The target was a bacterial nucleoid-associated protein of the YbaB/EbfC family. Its binding site was a largely hydrophobic surface formed by helices, a loop and the C-terminal tail, with charged residues along the margins.

Target sequence: MFDKMKQLMELKKQADQIKRELDAITTEVSEVPGVKVVVTGSQSFRSIEIDGELLNVDNKRRLEGDLLRSVNAAIKKSQQLAAQKMKDVMPGLPGF

Starting minibinder, 89 residues: SVAEELIDEARDGIGEVLNDGSLNNSEKIDAVDDVLDDKQEQFIEKQREKVEAAGGPGNRLAMAAAKMAIFVFNFELFIIRVLFPKMLN

Predicted complex (target, then binder):
Amino acid sequence: MFDKMKQLMELKKQADQIKRELDAITTEVSEVPGVKVVVTGSQSFRSIEIDGELLNVDNKRRLEGDLLRSVNAAIKKSQQLAAQKMKDVMPGLPGF
Amino acid sequence: SVAEELIDEARDGIGEVLNDGSLNNSEKIDAVDDVLDDKQEQFIEKQREKVEAAGGPGNRLAMAAAKMAIFVFNFELFIIRVLFPKMLN
Repeated sequence: MFDKMKQLMELKKQADQIKRELDAITTEVSEVPGVKVVVTGSQSFRSIEIDGELLNVDNKRRLEGDLLRSVNAAIKKSQQLAAQKMKDVMPGLPGF
Repeated sequence: SVAEELIDEARDGIGEVLNDGSLNNSEKIDAVDDVLDDKQEQFIEKQREKVEAAGGPGNRLAMAAAKMAIFVFNFELFIIRVLFPKMLN
């Protein structure tokens, strides 16, 4: 029977290692014109870029909606990247 | 942060599951999933409270921030859900 502390330390160590490997994979999501989101396979957001032409008071509600749509799209893409890479990093992973 | 506190609590709960000699491996996996589900629900509720404080779901910036925070937190739990069964084998 393994020591509780040792097993918890191994879990954290392996989780951190997997996260670092996934963090090295990035993708760019351009769901709507003028908004670009860069996200990693470890589900970290690296940047949000907004065309300057969108930055005016007349576009506030539209831009807010565009940001929400862009975040949702980036989440889906990051999940796809993570799923694909997890098979490569941990071949034969049970319950995946 | 709230996220760090809930992750620390999750690790404590996992430790208690590992120390429970009355559980087989399948029961330990289910118990850990229950611990993680509870922390996920607590974190989502915290984000819901932040959105309400910012005027409710009609505040799209608050909604985007909440979705991003929940997404990041859920990924931390997902890694644990994947790794814990492998540790038992």

The binder met this site mainly through its third helix, with a smaller contribution from its first. All structures and binding outcomes described here were predicted by computation, and none was measured. Each variant was compared with the parent, the best design up to that point, and a mutation was carried forward only if it raised predicted affinity.

Phe75→Ile, in the third helix, lowered predicted affinity. The phenylalanine had rested against Leu22, Ser42 and Gln43 of the target, spanning a helix and the loop. The variant could not be placed reliably on the target, so its contacts were unknown, but a shorter, branched side chain may have been unable to fill the same space.

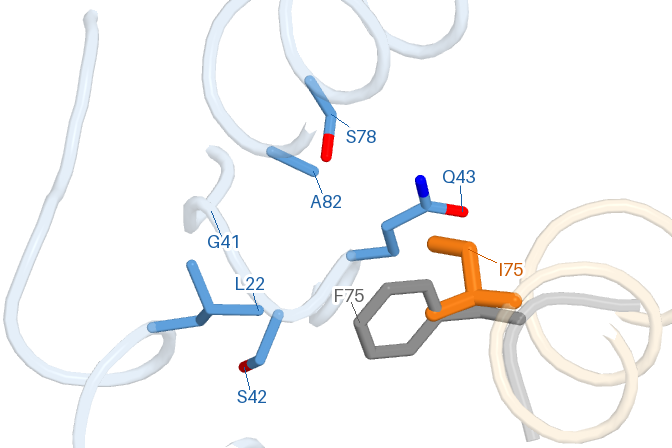
Phe75→Ile laid onto the parent's pose, with the old side chain in gray, the new one in orange and target residues, including Leu22, Ser42 and Gln43, in blue. The close-ups each come from a single predicted structure, whose polar contacts are dashed; only those that persist from model to model count as bonds in the text.

One helical turn away, Phe71→Gln left predicted affinity about the same. The ring had lain against target residues Gln43, Phe45, Ile75, Ser78 and Gln79, of which glutamine retained only Ile75. That so much contact could be surrendered suggested that the ring brought little net benefit.

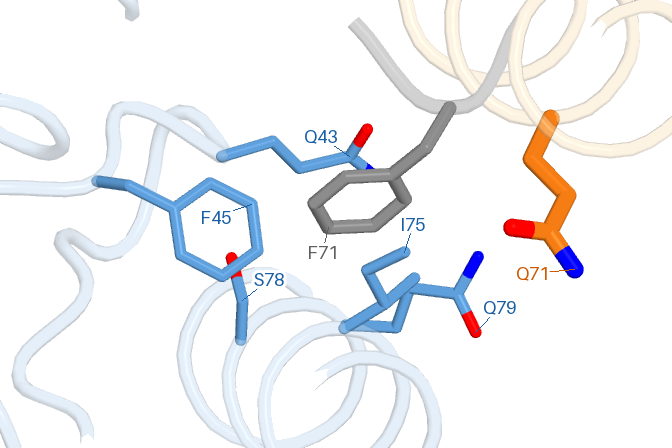
Phe71→Gln beside target residues Gln43, Phe45, Ile75, Ser78 and Gln79.

Predicted affinity was essentially unchanged by Leu61→Ile, near the start of the third helix. Both isomers touched the target's Glu64, and moving the branch point of a hydrocarbon side chain presumably offered this acidic neighbor nothing new.

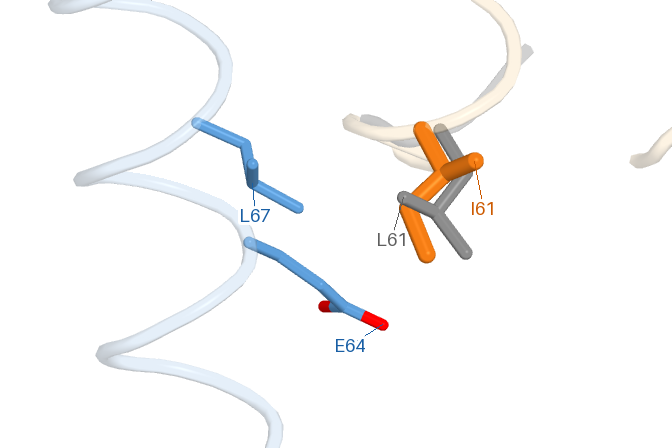
Leu61→Ile with Glu64 and Leu67 of the target.

In the first helix, Arg11→Tyr gave a higher predicted affinity, and this variant became the parent. Arginine had only grazed the target's Leu8, whereas tyrosine settled against its Leu11 and Lys12. An aromatic ring can cover both a leucine and the hydrocarbon stem of a lysine, and removing a positive charge near that lysine may also have helped.

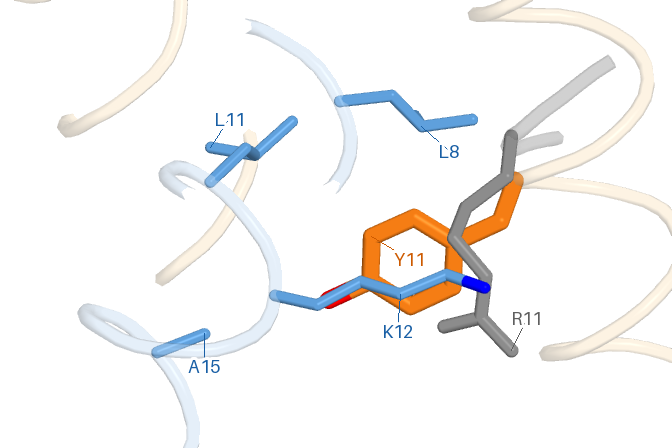
Arg11→Tyr facing target residues Leu8, Leu11, Lys12 and Ala15.

Val72→Glu, in the third helix, raised predicted affinity and was carried forward. Valine had contacted Gln43 in the target loop; glutamate lay along Ser44 and Phe45 and formed a hydrogen bond to the Phe45 backbone. Elsewhere, binder Lys67 gained a hydrogen bond to target Asn72 and a contact with Ile75, while binder Glu76 lost its salt bridge to target Lys19. A polar group plausibly suited the loop, but these accompanying shifts left the source of the gain uncertain.

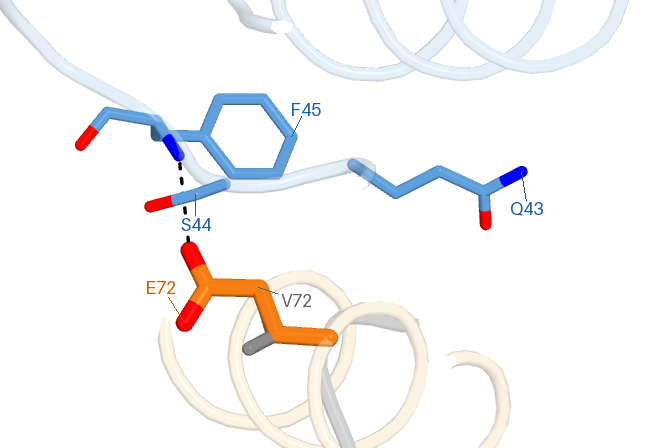
Val72→Glu at the target loop residues Gln43, Ser44 and Phe45.

When Leu61→Ile was introduced into this new parent, predicted affinity again stayed level. Isoleucine now reached the target's Leu67 as well as Glu64, but the added contact brought no evident advantage, and leucine was retained.

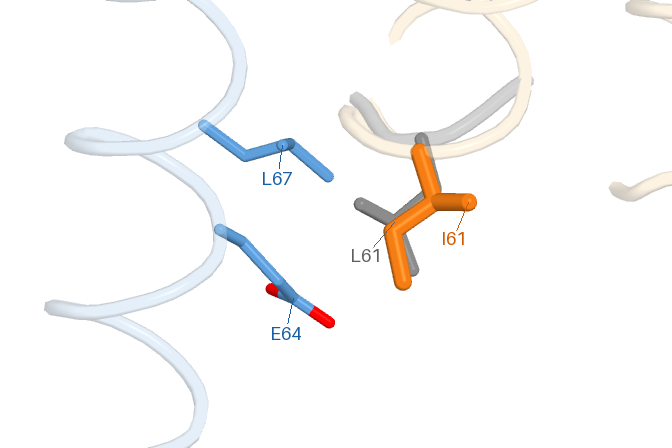
Leu61→Ile in the updated parent, next to target Glu64 and Leu67.

With Phe75→Leu, predicted affinity was lower. Leucine kept the contact with target Leu22 and picked up Phe96, but gave up Ser42, Gln43 and Ala82. Farther along the helix, binder Lys67 also lost its hold on target Asn72 and Ile75. Taken with the isoleucine variant, this implied that hydrophobicity alone was insufficient here and that the reach or flat face of the ring mattered.

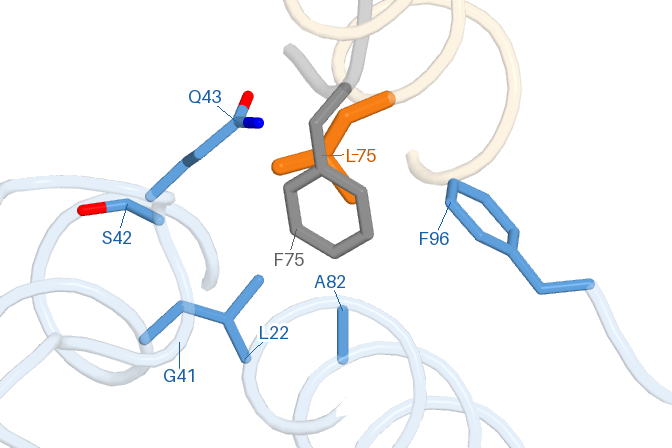
Phe75→Leu among target residues Leu22, Ser42, Gln43, Ala82 and Phe96.

Ile79→Glu, on the next turn of the third helix, reduced predicted affinity. Isoleucine had nestled against Ala15, Ile18 and Lys19 of the target, whereas glutamate touched only Lys19. The nearby positive charge apparently could not repay the loss of nonpolar packing or the cost of drawing a carboxylate partly out of water.

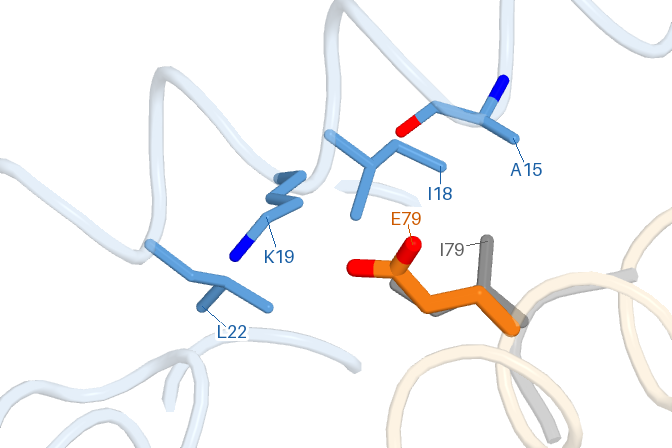
Ile79→Glu opposite target residues Ala15, Ile18, Lys19 and Leu22.

At the same position, Ile79→Tyr produced a far lower predicted affinity. Tyrosine preserved the contacts with target Ala15, Ile18 and Lys19 and added Leu22, although binder Tyr11 lost touch with target Leu8. These contacts did not explain so large a fall. One possibility was that a bulky ring with a polar tip fitted poorly into a space suited to a compact aliphatic residue.

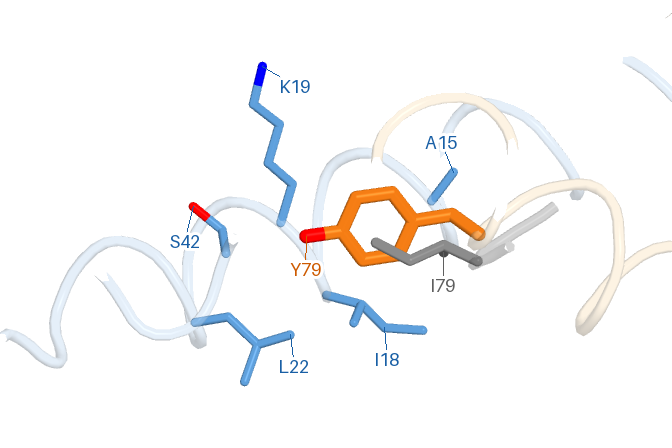
Ile79→Tyr with the target's Ala15, Ile18, Lys19, Leu22 and Ser42.

Toward the binder's C-terminus, Phe84→Ser made no appreciable difference to predicted affinity. Neither side chain did more than brush the target's Leu11, which probably explained why such a drastic change in size and polarity was tolerated. A new backbone hydrogen bond from binder Met87 to target Gln7 yielded no apparent benefit.

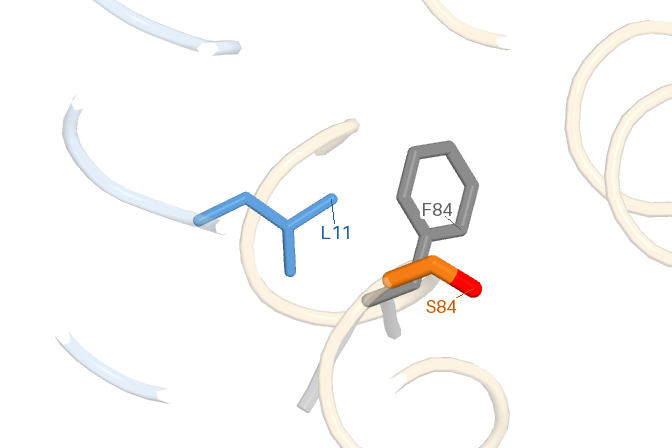
Phe84→Ser near Leu11 of the target.

Predicted affinity was much lower after Met68→Trp, in the third helix. Methionine had fitted against target Phe45 and Val71. Tryptophan kept Phe45 but exchanged Val71 for Gln43 and Ile75, forming a hydrogen bond to the Gln43 backbone. Meanwhile, binder Leu61 parted from target Glu64, and binder Lys67 from target Asn72 and Ile75. The rigid indole may have propped this stretch of helix away from a surface to which flexible methionine could conform.

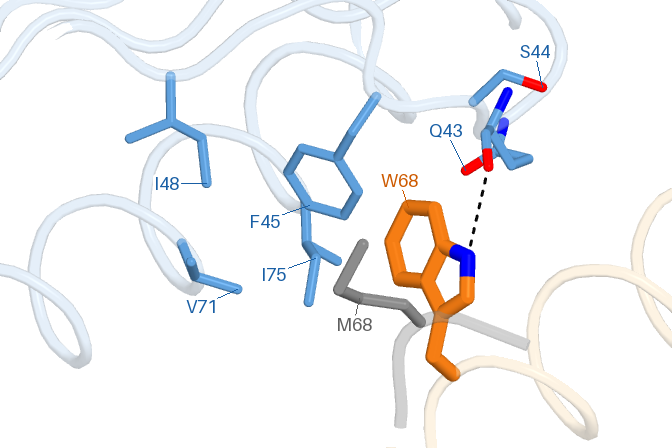
Met68→Trp amid target residues Gln43, Phe45, Ile48, Val71 and Ile75.

Phe71→Thr led to a higher predicted affinity and was incorporated into the parent. Threonine held on to target Gln43 and Ile75 while relinquishing Phe45, Ser78 and Gln79, and the adjacent binder residue Glu72 gained a contact with Gln43. A small side chain may have let the helix sit more comfortably against the loop. The longer glutamine had been neutral in an earlier parent, so both variants pointed to a dispensable ring, though removing it did not guarantee a gain.

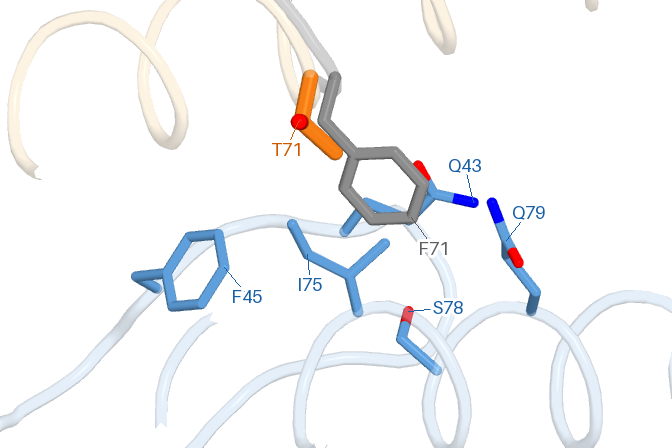
Phe71→Thr alongside Gln43, Phe45, Ile75, Ser78 and Gln79 of the target.

The Val82→Trp variant had about the same predicted affinity as its parent. Late in the third helix, valine had touched Leu93 in the target's tail, and tryptophan reached both Leu93 and Met90. This tail may have been pliable enough to accommodate extra bulk without rewarding it, and valine stayed in place.

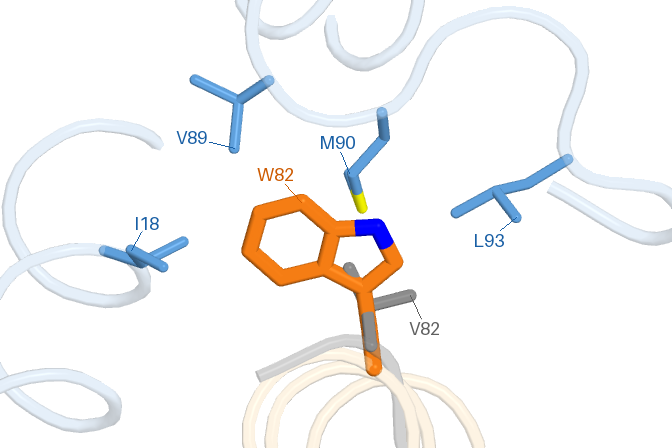
Val82→Trp beside target residues Ile18, Val89, Met90 and Leu93.

For Ala64→Ile, early in the third helix, predicted affinity was higher, making this variant the parent. Alanine had scarcely reached the target's Leu68, but isoleucine engaged both Leu67 and Leu68, probably covering a hydrophobic patch that a methyl group had left open. Binder Arg60 also formed a salt bridge with target Glu64, while binder Lys67 slipped away from target Ile75.

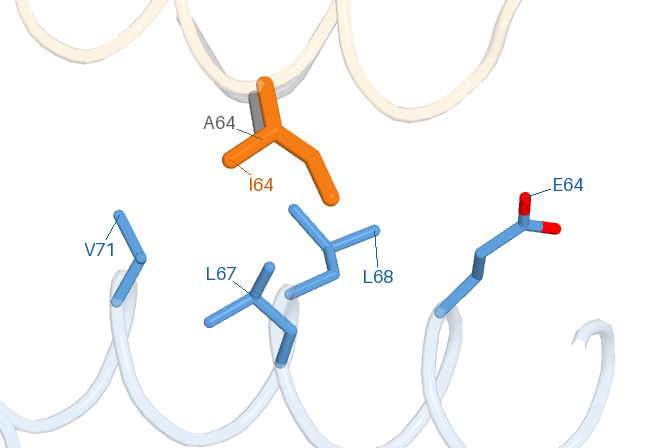
Ala64→Ile facing the target's Glu64, Leu67, Leu68 and Val71.

Phe78→Gln, also in the third helix, hardly altered predicted affinity and was not retained. Contact between the ring and target Phe96 gave way to a hydrogen bond with the backbone of target Gly95, suggesting that the end of the tail could accept either chemistry. The salt bridge between binder Arg60 and target Glu64 disappeared without an evident penalty.

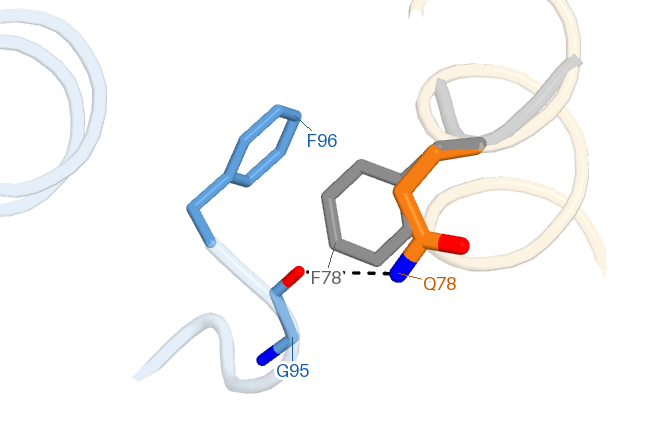
Phe78→Gln next to target residues Gly95 and Phe96.

With Glu72→Ala, predicted affinity remained comparable to that of the parent, which kept its glutamate. By this stage, glutamate lay against target Gln43 and Ser44 and was hydrogen-bonded to Ser44; alanine made only glancing contact with the loop. The Arg60 salt bridge from binder to target was again lost. The earlier gain at position 72 may therefore have owed more to removing the β-branched valine, a poorer helix former, than to hydrogen bonding, although intervening mutations could have changed what the position required.

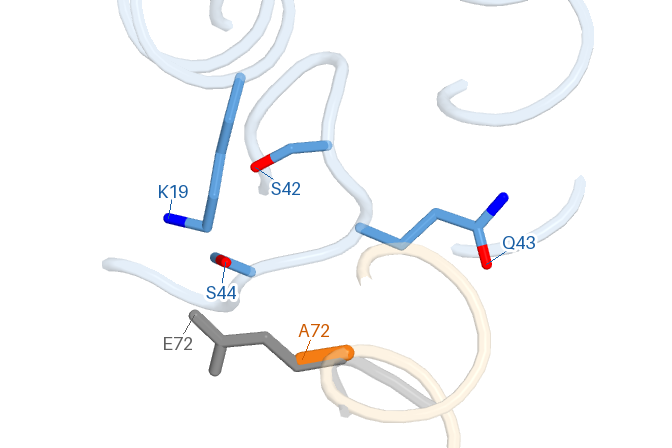
Glu72→Ala with target residues Lys19, Ser42, Gln43 and Ser44.

The best design overall combined Arg11→Tyr, Ala64→Ile, Phe71→Thr and Val72→Glu. Its predicted affinity was far higher than that of the starting design, and its interface was modelled with confidence.

Final sequence: SVAEELIDEAYDGIGEVLNDGSLNNSEKIDAVDDVLDDKQEQFIEKQREKVEAAGGPGNRLAMIAAKMAITEFNFELFIIRVLFPKMLN

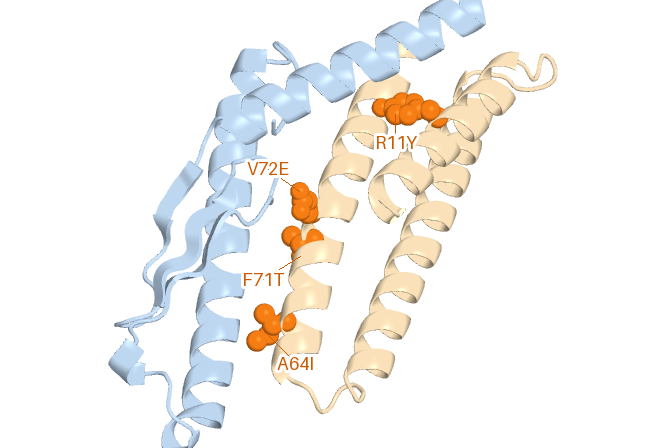
The whole final complex, with the target in pale blue, the binder in pale orange and the side chains that differ from the start as orange spheres.

Against this target, the predictions favored a helix bearing a hydrophobic stripe of closely matched side-chain sizes. Its main binder positions were an aliphatic residue larger than alanine at 64, against target Leu67 and Leu68; a flexible methionine at 68, against Phe45, Ile48 and Val71; a phenylalanine at 75, between Leu22, Ala82 and the loop; and a compact isoleucine at 79, against Ala15, Ile18 and Lys19. On the binder's first helix, tyrosine was preferred to arginine at 11, facing target Leu8, Leu11 and Lys12. Binder Ile14, Leu18, Leu83 and Met87 extended the modelled packing along the target's N-terminal helix, but were never varied.

Beside the target loop, the predictions favored a small threonine at binder position 71 and glutamate over valine at 72, where alanine served about as well. Positions 61, 78, 82 and 84 tolerated the replacements tried. The changes to avoid were leucine or isoleucine at 75, an acidic residue at 79 and, above all, a large aromatic residue at 68 or 79, where added contacts came with a much lower predicted affinity.